# Exploring a nanobody interface with UPF0102 protein AU468_06085

The target is AU468_06085, a UPF0102 family protein from Alkalispirochaeta. Its site combines a helical surface, a beta strand and the loop leading into that strand.

Target sequence: MKSTHRKGQEGEARAVAWLEEKGCQILARNFRCRAGEVDIVGEEGGTILFVEVKAWRVFPEDALERALGPRKQGRITGAARVFLQKNPQFRDRSLRFDVICIDQGAGTVRHIQGAFEAACPE

Starting nanobody: QVQLQESGGGLVMTGGSLRLSCAVSGRSFSRYVVAWFRQAPGKEREFVSGMIIILDLPYSADSVKDRFTISRDKTKNTVYLQMNSLKPEDTAVYYCAAKRPGFGSTNRDPESYAYWGQGTQVTVSS

Structure prediction before any mutation:
Amino acid sequence: MKSTHRKGQEGEARAVAWLEEKGCQILARNFRCRAGEVDIVGEEGGTILFVEVKAWRVFPEDALERALGPRKQGRITGAARVFLQKNPQFRDRSLRFDVICIDQGAGTVRHIQGAFEAACPE
Amino acid sequence: QVQLQESGGGLVMTGGSLRLSCAVSGRSFSRYVVAWFRQAPGKEREFVSGMIIILDLPYSADSVKDRFTISRDKTKNTVYLQMNSLKPEDTAVYYCAAKRPGFGSTNRDPESYAYWGQGTQVTVSS
């Protein structure tokens, strides 16, 4: 129990550090509401980021687009809607839905920008 | 890529109402931001109202937010602009535009929009 909770907090903390090093301002962490949840809300260069954090040992680049299924997308978009309703000053900003993958063994970070758009069929 | 077609423009008296429609064809409608811009003669194109489609979330310029309402038809790929209490200064060509949510820094900048309709004229007479 403590190990699983601590590992989740460690993965999120590493994702926050990664984002902050890239100049992202963190607006919220663990944002939860009835409509959904998202791990990190950030702002980078005028764009509002809704970021899901996943901790993996190995994460194939293309598997992420398939693994982020409709239910999880619905939860993230539900949280994003509520966040923007509570913070109308951000409503007209460009938005992006990202995934940050943490390799637990190697300690590396993969930042998949626009994960929803990358999964959108052409 | 998407294609946009505006309709519903016309001549209306001050205080009147119009509803503009933007039919959006193409794939992945739900993944776009769709917005209305307008351009009066000799003026720059300006933002009016927009909707983040995937979030079903409207946003509007302060100058029109009490008079104009943007909405969408959930069964069609169509976005509407309901314009009430129209004034002569609302006279313009109204354009529907679309962008991916992450393109550019704001949803108010016309340069962030990749896809544009041909425009529909709205004329508000005294």
């Amino acid at each position: 129990m403590k190990s699983t909770h601590r590992k989740g907090q460690e993965g999120e903390a590493r994702a926050v550090a990664w984002l902050e090093e890239k100049g992202c301002q963190i607006l919220a962490r663990n944002f939860r509401c009835r409509a959904g949840e998202v791990d990190i809300v950030g702002e980078e260069g005028g764009t509002i980021l809704f970021v899901e954090v996943k901790a993996w040992r190995v994460f194939p680049e293309d598997a992420l687009e398939r693994a982020l299924g409709p239910r999880k997308q619905g939860r993230i978009t539900g949280a994003a809607r509520v966040f923007l309703q509570k913070n109308p000053q951000f409503r007209d900003r460009s938005l992006r839905f990202d995934v940050i993958c943490i390799d637990q063994g190697a300690g590396t970070v993969r930042h998949i920008q626009g994960a929803f758009e990358a999964a959108c069929p052409e | 890529q998407v294609q946009l077609q505006e309709s519903g423009g016309g001549l209306v008296m001050t205080g009147g109402s119009l509803r503009l429609s933007c039919a959006v064809s193409g794939r992945s409608f739900s993944r776009y931001v769709v917005a209305w811009f307008r351009q009066a003669p000799g003026k720059e194109r300006e933002f009016v109202s927009g909707m983040i489609i995937i979030l079903d979330l409207p946003y509007s310029a302060d100058s029109v937010k009490d008079r104009f309402t943007i909405s969408r038809d959930k069964t069609k790929n169509t976005v509407y602009l309901q314009m009430n209490s129209l004034k002569p200064e609302d006279t313009a060509v109204y354009y529907c535009a679309a962008k991916r949510p992450g393109f550019g820094s704001t949803n108010r900048d016309p340069e962030s929009y990749a896809y544009w309709g041909q425009g529909t004229q709205v004329t508000v007479s005294s």

The structures and binding effects described here may be plausible, but all are predicted rather than measured. Residues are numbered sequentially along each chain, without an antibody numbering scheme. Each step makes substitutions in the current lead, the best nanobody so far, and is judged against it.

## The loop and its neighboring helix

The first step puts glutamine in place of both Tyr59 in CDR2 and Ser105 in CDR3, and is predicted to weaken binding. Gln59 still rests against target Arg91 and Asp92, adding a hydrogen bond to the latter's backbone, while Gln105 keeps the backbone bond to target Ser94. Packing shifts elsewhere: nanobody Ile54 and Leu55 gain new neighbors but lose target Thr77 and Ala80, respectively, which may outweigh the added bond. The starting design remains the current lead.

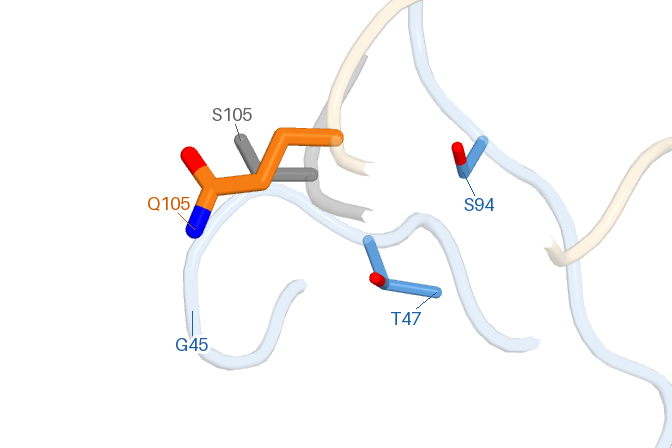
Glutamine (orange) in place of Ser105 (gray), with target Gly45, Thr47 and Ser94 in blue. Throughout, dashed lines are the polar contacts of just the one model drawn; some don't hold up in repeat predictions, and the text doesn't count them.

Glycine in place of Asp56, phenylalanine in place of Pro58 and isoleucine in place of Gly104 are together expected to hurt greatly. The backbones of Asp56 and Gly104 bond to target Arg81 and Ser94, respectively, while Pro58 only grazes target Arg91. The variant cannot be placed reliably. Exchanging glycines and prolines alters backbone freedom, so either loop may lose its shape.

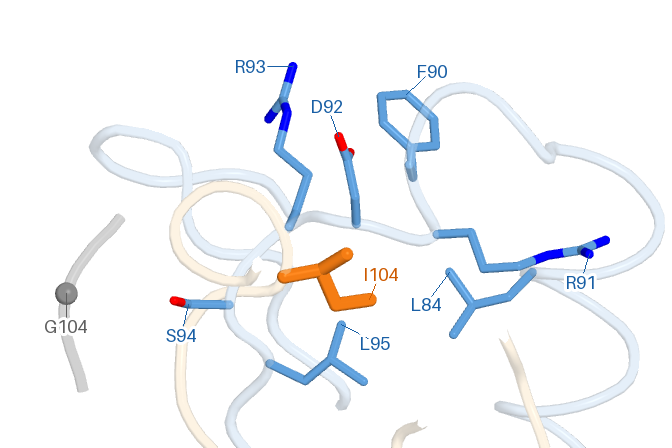
Isoleucine in place of Gly104, overlaid on the earlier pose near target Arg91 through Leu95.

Next, aspartate in place of Leu55 with glutamate in place of Tyr59 is predicted to be very harmful. Leu55 lies against target Thr77 and Ala80, and Tyr59 against target Arg91 and Asp92. No dependable complex emerges, but burying a charge against the helix and bringing another near an aspartate are both plausible costs.

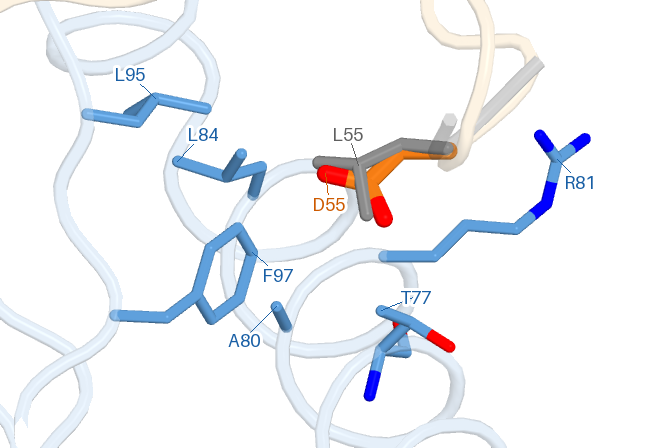
Aspartate in place of Leu55, overlaid on the earlier pose beside target Thr77, Ala80 and Arg81.

Isoleucine in place of Leu55, arginine in place of Gly102 and serine in place of Thr106 give a far poorer predicted binder. In the current lead, Leu55 meets the helix, Gly102 bonds backbone to backbone with target Leu95, and the Thr106 backbone bonds to target Ser94. The new contacts are uncertain. Arginine is the most drastic change, though even isoleucine's different branching could disturb a close fit.

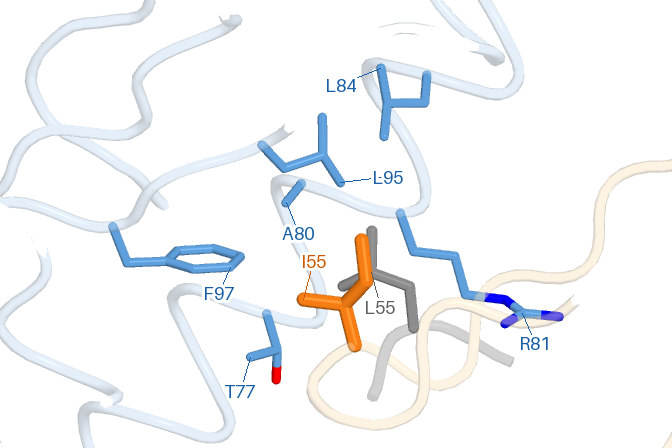
Isoleucine in place of Leu55, with target Thr77, Ala80, Arg81 and Leu84.

## CDR3 along the target strand

Isoleucine in place of Arg31, aspartate in place of Gly102 and histidine in place of Thr106 are predicted to weaken binding sharply. The CDR1 side chain that hydrogen bonds to target Gln73 is removed, and larger residues enter the CDR3 stretch that follows target Ser94 and Leu95. Without a trustworthy pose, these effects cannot be separated.

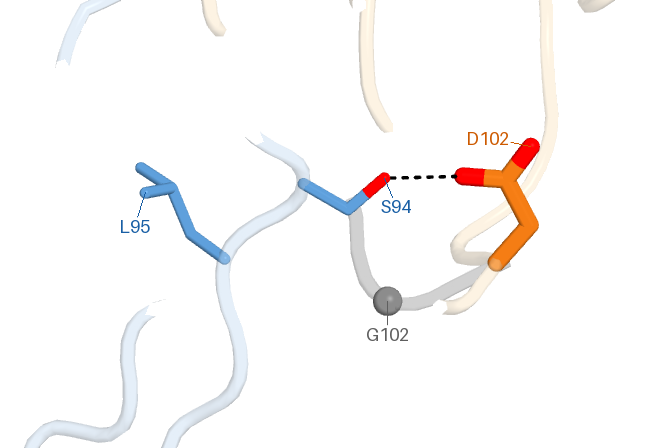
Aspartate in place of Gly102, with target Ser94 and Leu95.

Glutamate in place of Phe103 and asparagine in place of Arg108 are predicted to be helpful. Glu103 keeps the backbone bond to target Ser94, suggesting that the aromatic ring is dispensable. Asn108 stays against target Asp92, with a hydrogen bond replacing the salt bridge. CDR2 loses some packing with target Arg91 and Asp92, so the contacts do not readily explain the gain. Both substitutions enter the current lead.

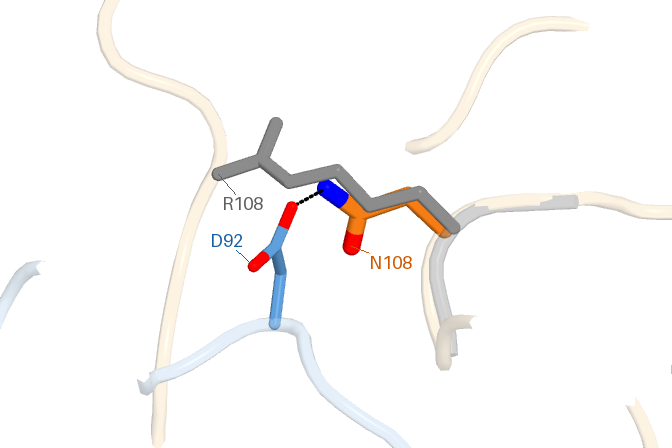
Asparagine in place of Arg108, with target Asp92.

Threonine in place of Arg27, histidine in place of Arg100 and tyrosine in place of Gly104 are expected to hurt badly. The arginines only brush target Glu122 and Glu117, respectively, though their charge may attract these acids. The variant has no clear placement; one possibility is that tyrosine distorts the backbone through which Gly104 bonds to target Ser94.

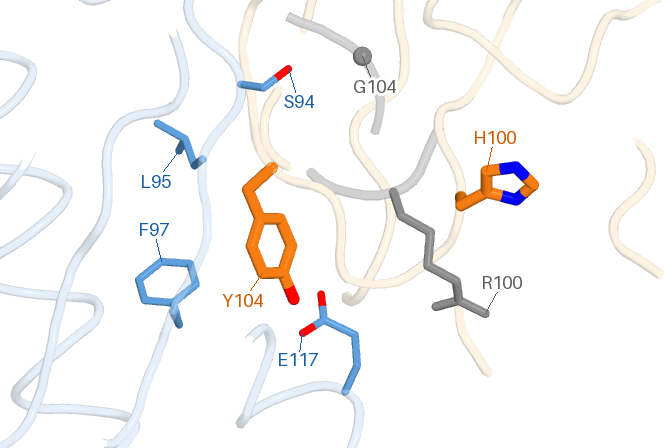
Tyrosine in place of Gly104 and histidine in place of Arg100, overlaid on the earlier pose with target Ser94, Leu95, Phe97 and Glu117.

## The helical face and target Asp92

With tryptophan in place of Leu55 and glutamate in place of Asn108, the nanobody is expected to be a much weaker binder. Its pose is unresolved, but the old contacts suggest reasons. Tryptophan may overfill leucine's space beside target Thr77 and Ala80, and glutamate would face a like charge where asparagine bonds to target Asp92.

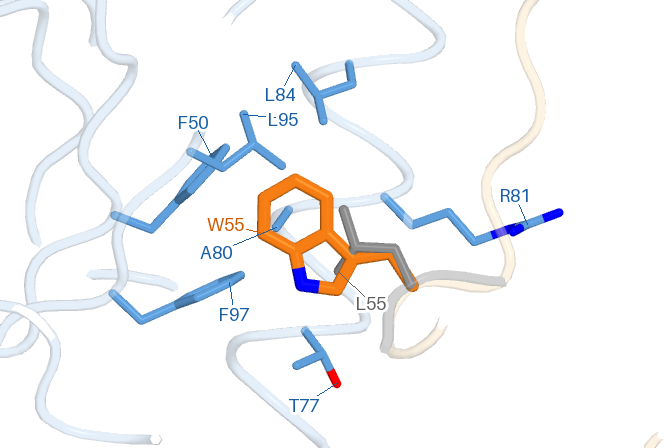
Tryptophan in place of Leu55, overlaid on the earlier pose among target Thr77, Ala80, Leu84 and Phe97.

Lysine in place of Arg31 and arginine in place of Asn107 are predicted to be very harmful. In the current lead, Arg31 touches target Cys120. Asn107 nestles against target Asp92, pairs with its backbone and also bonds to the backbone of target Arg93. No reliable new contacts are available, but a long arginine probably cannot reproduce the short amide's geometry.

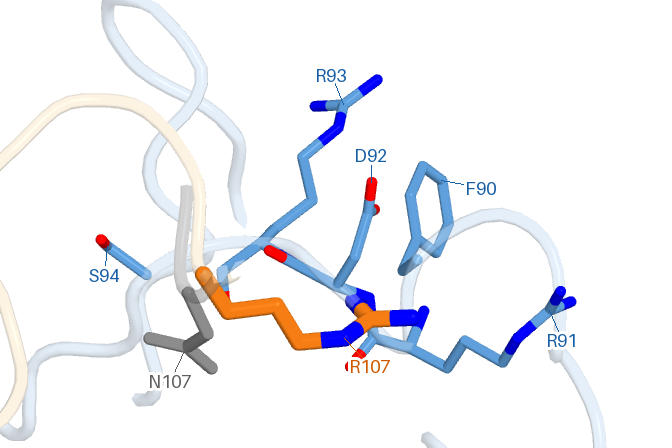
Arginine in place of Asn107, overlaid on the earlier pose near target Asp92 and Arg93.

A step within CDR2 puts isoleucine in place of Leu55, serine in place of Asp56 and valine in place of Leu57, giving a much poorer predicted binder. The original segment covers target Thr77, Ala80 and Leu84, and its backbone bonds to target Arg81. The variant finds no convincing fit, perhaps because isoleucine and valine branch next to the backbone and cannot fill the same space as leucine.

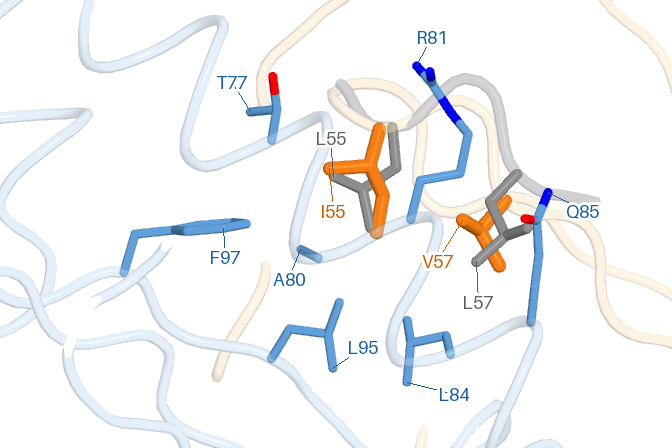
Isoleucine in place of Leu55 and valine in place of Leu57, with target Thr77, Ala80, Arg81 and Leu84.

## Around target Ser94 and Leu95

Glutamate in place of Arg31, tryptophan in place of Gly104 and leucine in place of Asn107 are predicted to weaken binding greatly. They reverse a charge beside target Cys120, add bulk near target Ser94 and remove the amide that bonds to target Arg93. Any of these could explain why the modelled complex becomes unreliable.

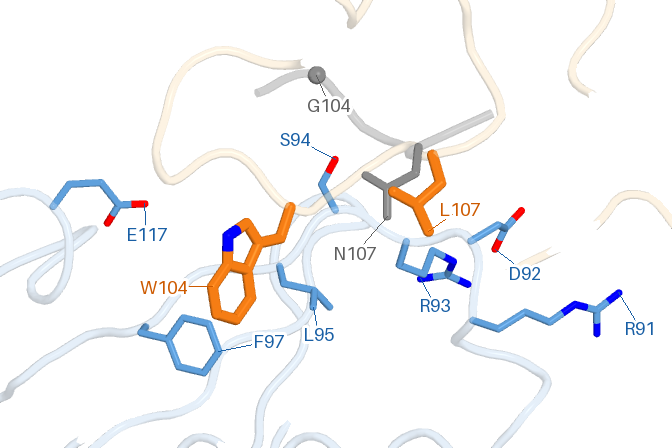
Tryptophan in place of Gly104 and leucine in place of Asn107, overlaid on the earlier pose along target Arg91 through Leu95.

Leucine in place of Ile52, paired with proline in place of Gly104, is expected to hurt severely. Ile52 in CDR2 leans on target Leu95, and leucine preserves its hydrophobic character but not its shape. Proline restricts the backbone and removes its amide hydrogen where glycine bonds to target Ser94. That seems the likelier problem, though no firm pose confirms it.

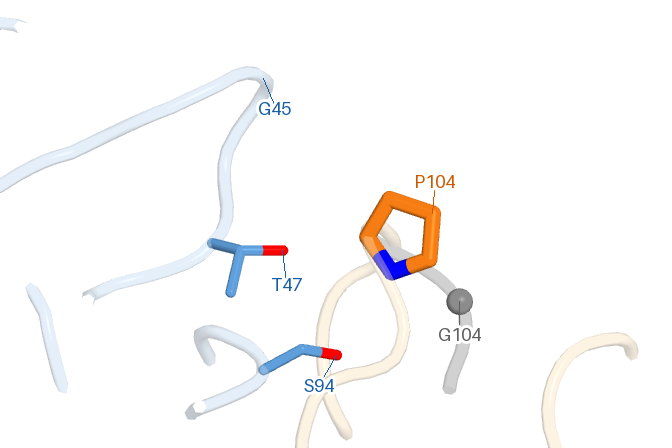
Proline in place of Gly104, overlaid on the earlier pose with target Gly45, Thr47 and Ser94.

Methionine in place of Arg31, aspartate in place of Leu55 and threonine in place of Ser105 make a far poorer predicted binder. Arg31 contacts target Cys120, while Ser105 now only skims target Gly46 and Ser94. The variant's placement is uncertain, but a charge in leucine's seat on the helix is again a reasonable suspect.

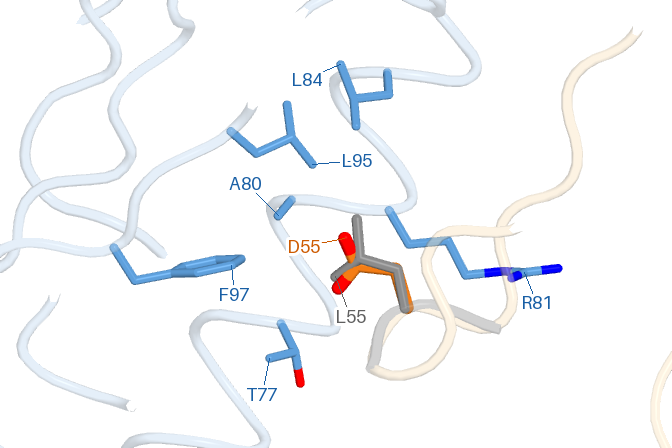
Aspartate in place of Leu55, overlaid on the earlier pose near target Thr77, Ala80 and Leu84.

Phenylalanine in place of Ile52 and tyrosine in place of Thr106 are predicted to be strongly harmful. Phe52 retains contact with target Leu95, and Tyr106 lies against target Asp92 and Arg93, which threonine hardly reaches. New hydrogen bonds appear in CDR3, but nanobody Leu55 and Asn108 lose packing with target Ala80 and Asp92, respectively. The rings may be accommodated at their neighbors' expense.

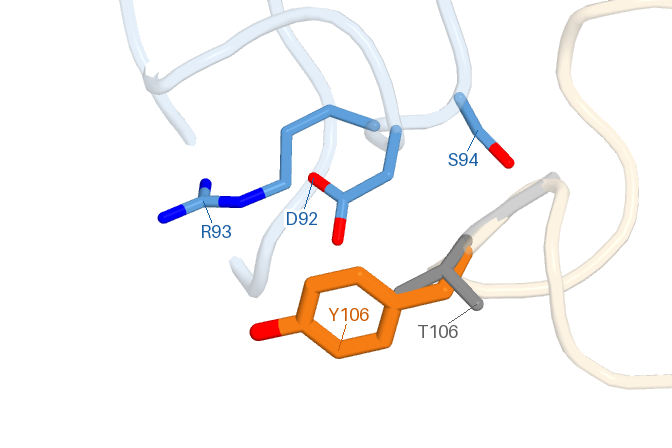
Tyrosine in place of Thr106, with target Asp92, Arg93 and Ser94.

With serine in place of Gly104 and methionine in place of Asn108, the design is expected to be a much weaker binder. Methionine lacks the amide that bonds to target Asp92, and even serine may disfavor a conformation that glycine adopts beside target Ser94. No credible pose distinguishes these explanations.

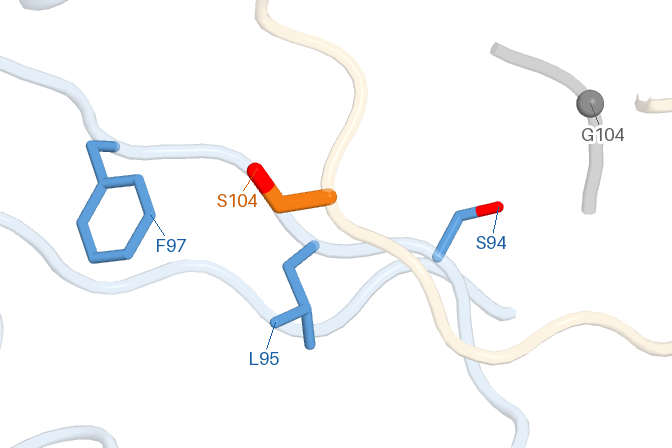
Serine in place of Gly104, overlaid on the earlier pose with target Ser94, Leu95 and Phe97.

## From target Asp92 to Phe97

Glycine in place of Arg31, tyrosine in place of Gly102 and isoleucine in place of Thr106 are predicted to weaken binding markedly. Tyr102 keeps the backbone bond to target Leu95 and reaches target Arg96 and Glu117, while Ile106 settles against target Asp92 and Arg93. Gly31 loses the contact with target Cys120 and may loosen CDR1, but the contacts alone hardly account for so large a decline.

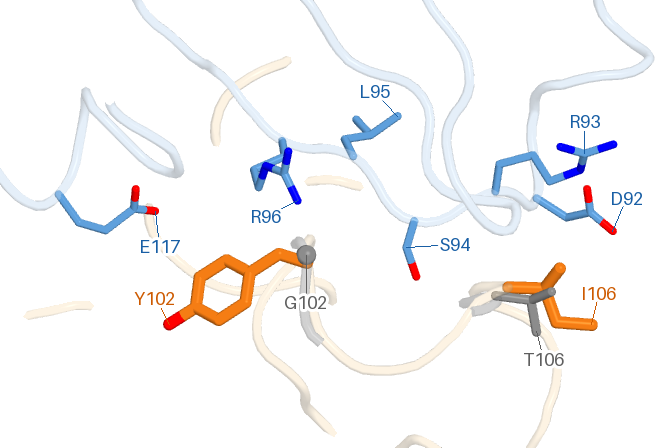
Tyrosine in place of Gly102 and isoleucine in place of Thr106, with target Asp92 through Arg96 and Glu117.

Leucine in place of Ile54, isoleucine in place of Pro101 and asparagine in place of Gly102 are predicted to strengthen binding. Leu54 keeps target Thr77 and Phe116 as neighbors and adds target Phe97. Ile101 shifts its packing from target Leu95 to that same ring while preserving its backbone bond. Asn102 trades its backbone bond to target Leu95 for contact with target Arg96. Hydrophobic coverage of the ring from both loops may explain the gain, although no substitution is tested alone. All three join the current lead.

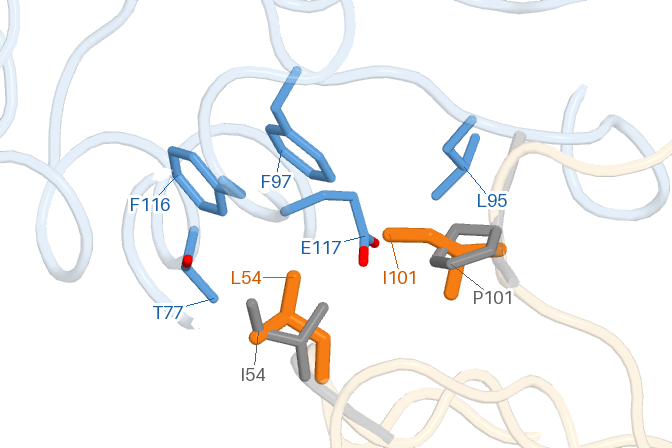
Isoleucine in place of Pro101 and leucine in place of Ile54, with target Thr77, Leu95, Phe97 and Phe116.

Leucine in place of Asn107 and arginine in place of Asn108 are expected to hurt greatly. Leu107 keeps the backbone pairing with target Asp92 and touches target Arg93, but loses the hydrogen bond to that residue's backbone. Arg108 restores the salt bridge to target Asp92. Leaving a backbone polar group without its partner may cost more than the salt bridge repays.

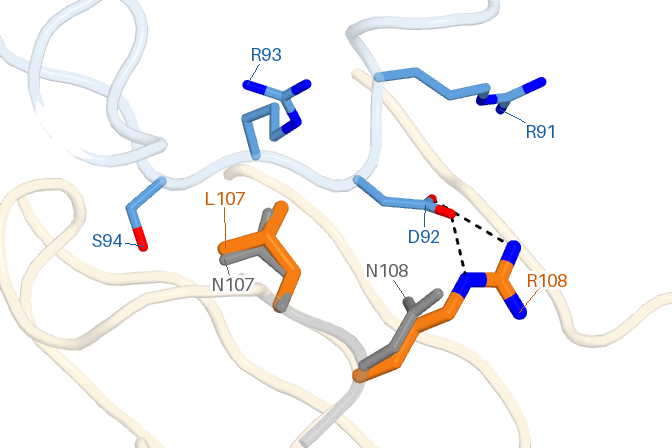
Leucine in place of Asn107 and arginine in place of Asn108, with target Arg91 through Ser94.

## The whole interface

The best design overall is a far better predicted binder than the start. It carries leucine in place of Ile54, isoleucine in place of Pro101, asparagine in place of Gly102, glutamate in place of Phe103 and asparagine in place of Arg108.

Final nanobody: QVQLQESGGGLVMTGGSLRLSCAVSGRSFSRYVVAWFRQAPGKEREFVSGMIILLDLPYSADSVKDRFTISRDKTKNTVYLQMNSLKPEDTAVYYCAAKRINEGSTNNDPESYAYWGQGTQVTVSS

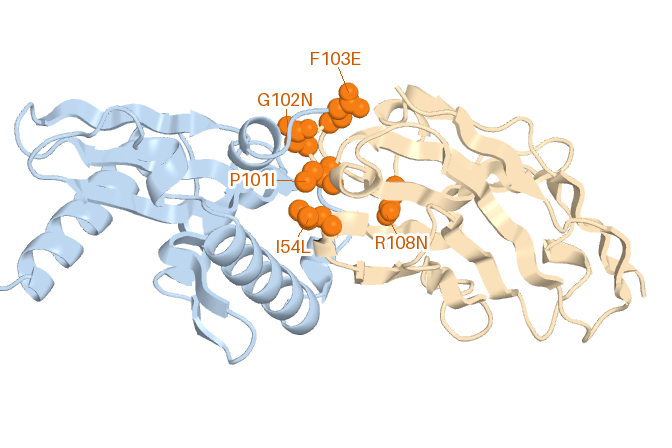
The final complex, with the target pale blue, the nanobody pale orange and side chains that differ from the start as orange spheres.

The predictions favor a binder that combines fitted hydrophobic packing with backbone hydrogen bonds. Leucines at nanobody positions 54, 55 and 57 cover the target's helical face, Ile52 meets target Leu95, and Leu54 and Ile101 converge on target Phe97. CDR3 follows target Asp92 through Leu95, where the preferred pattern is glycine at 104 and short amides at 107 and 108.

Because substitutions come in groups, preferences at single positions remain inferences. Still, every variant replacing nanobody Arg31, Ile52, Leu55, Gly104, Thr106 or Asn107 is a much poorer predicted binder. The predictions favor keeping these residues, and avoiding charge or bulk at 55, any side chain at 104 and acids facing target Asp92. Added contacts appear most useful when the existing fit on the helix and loop survives.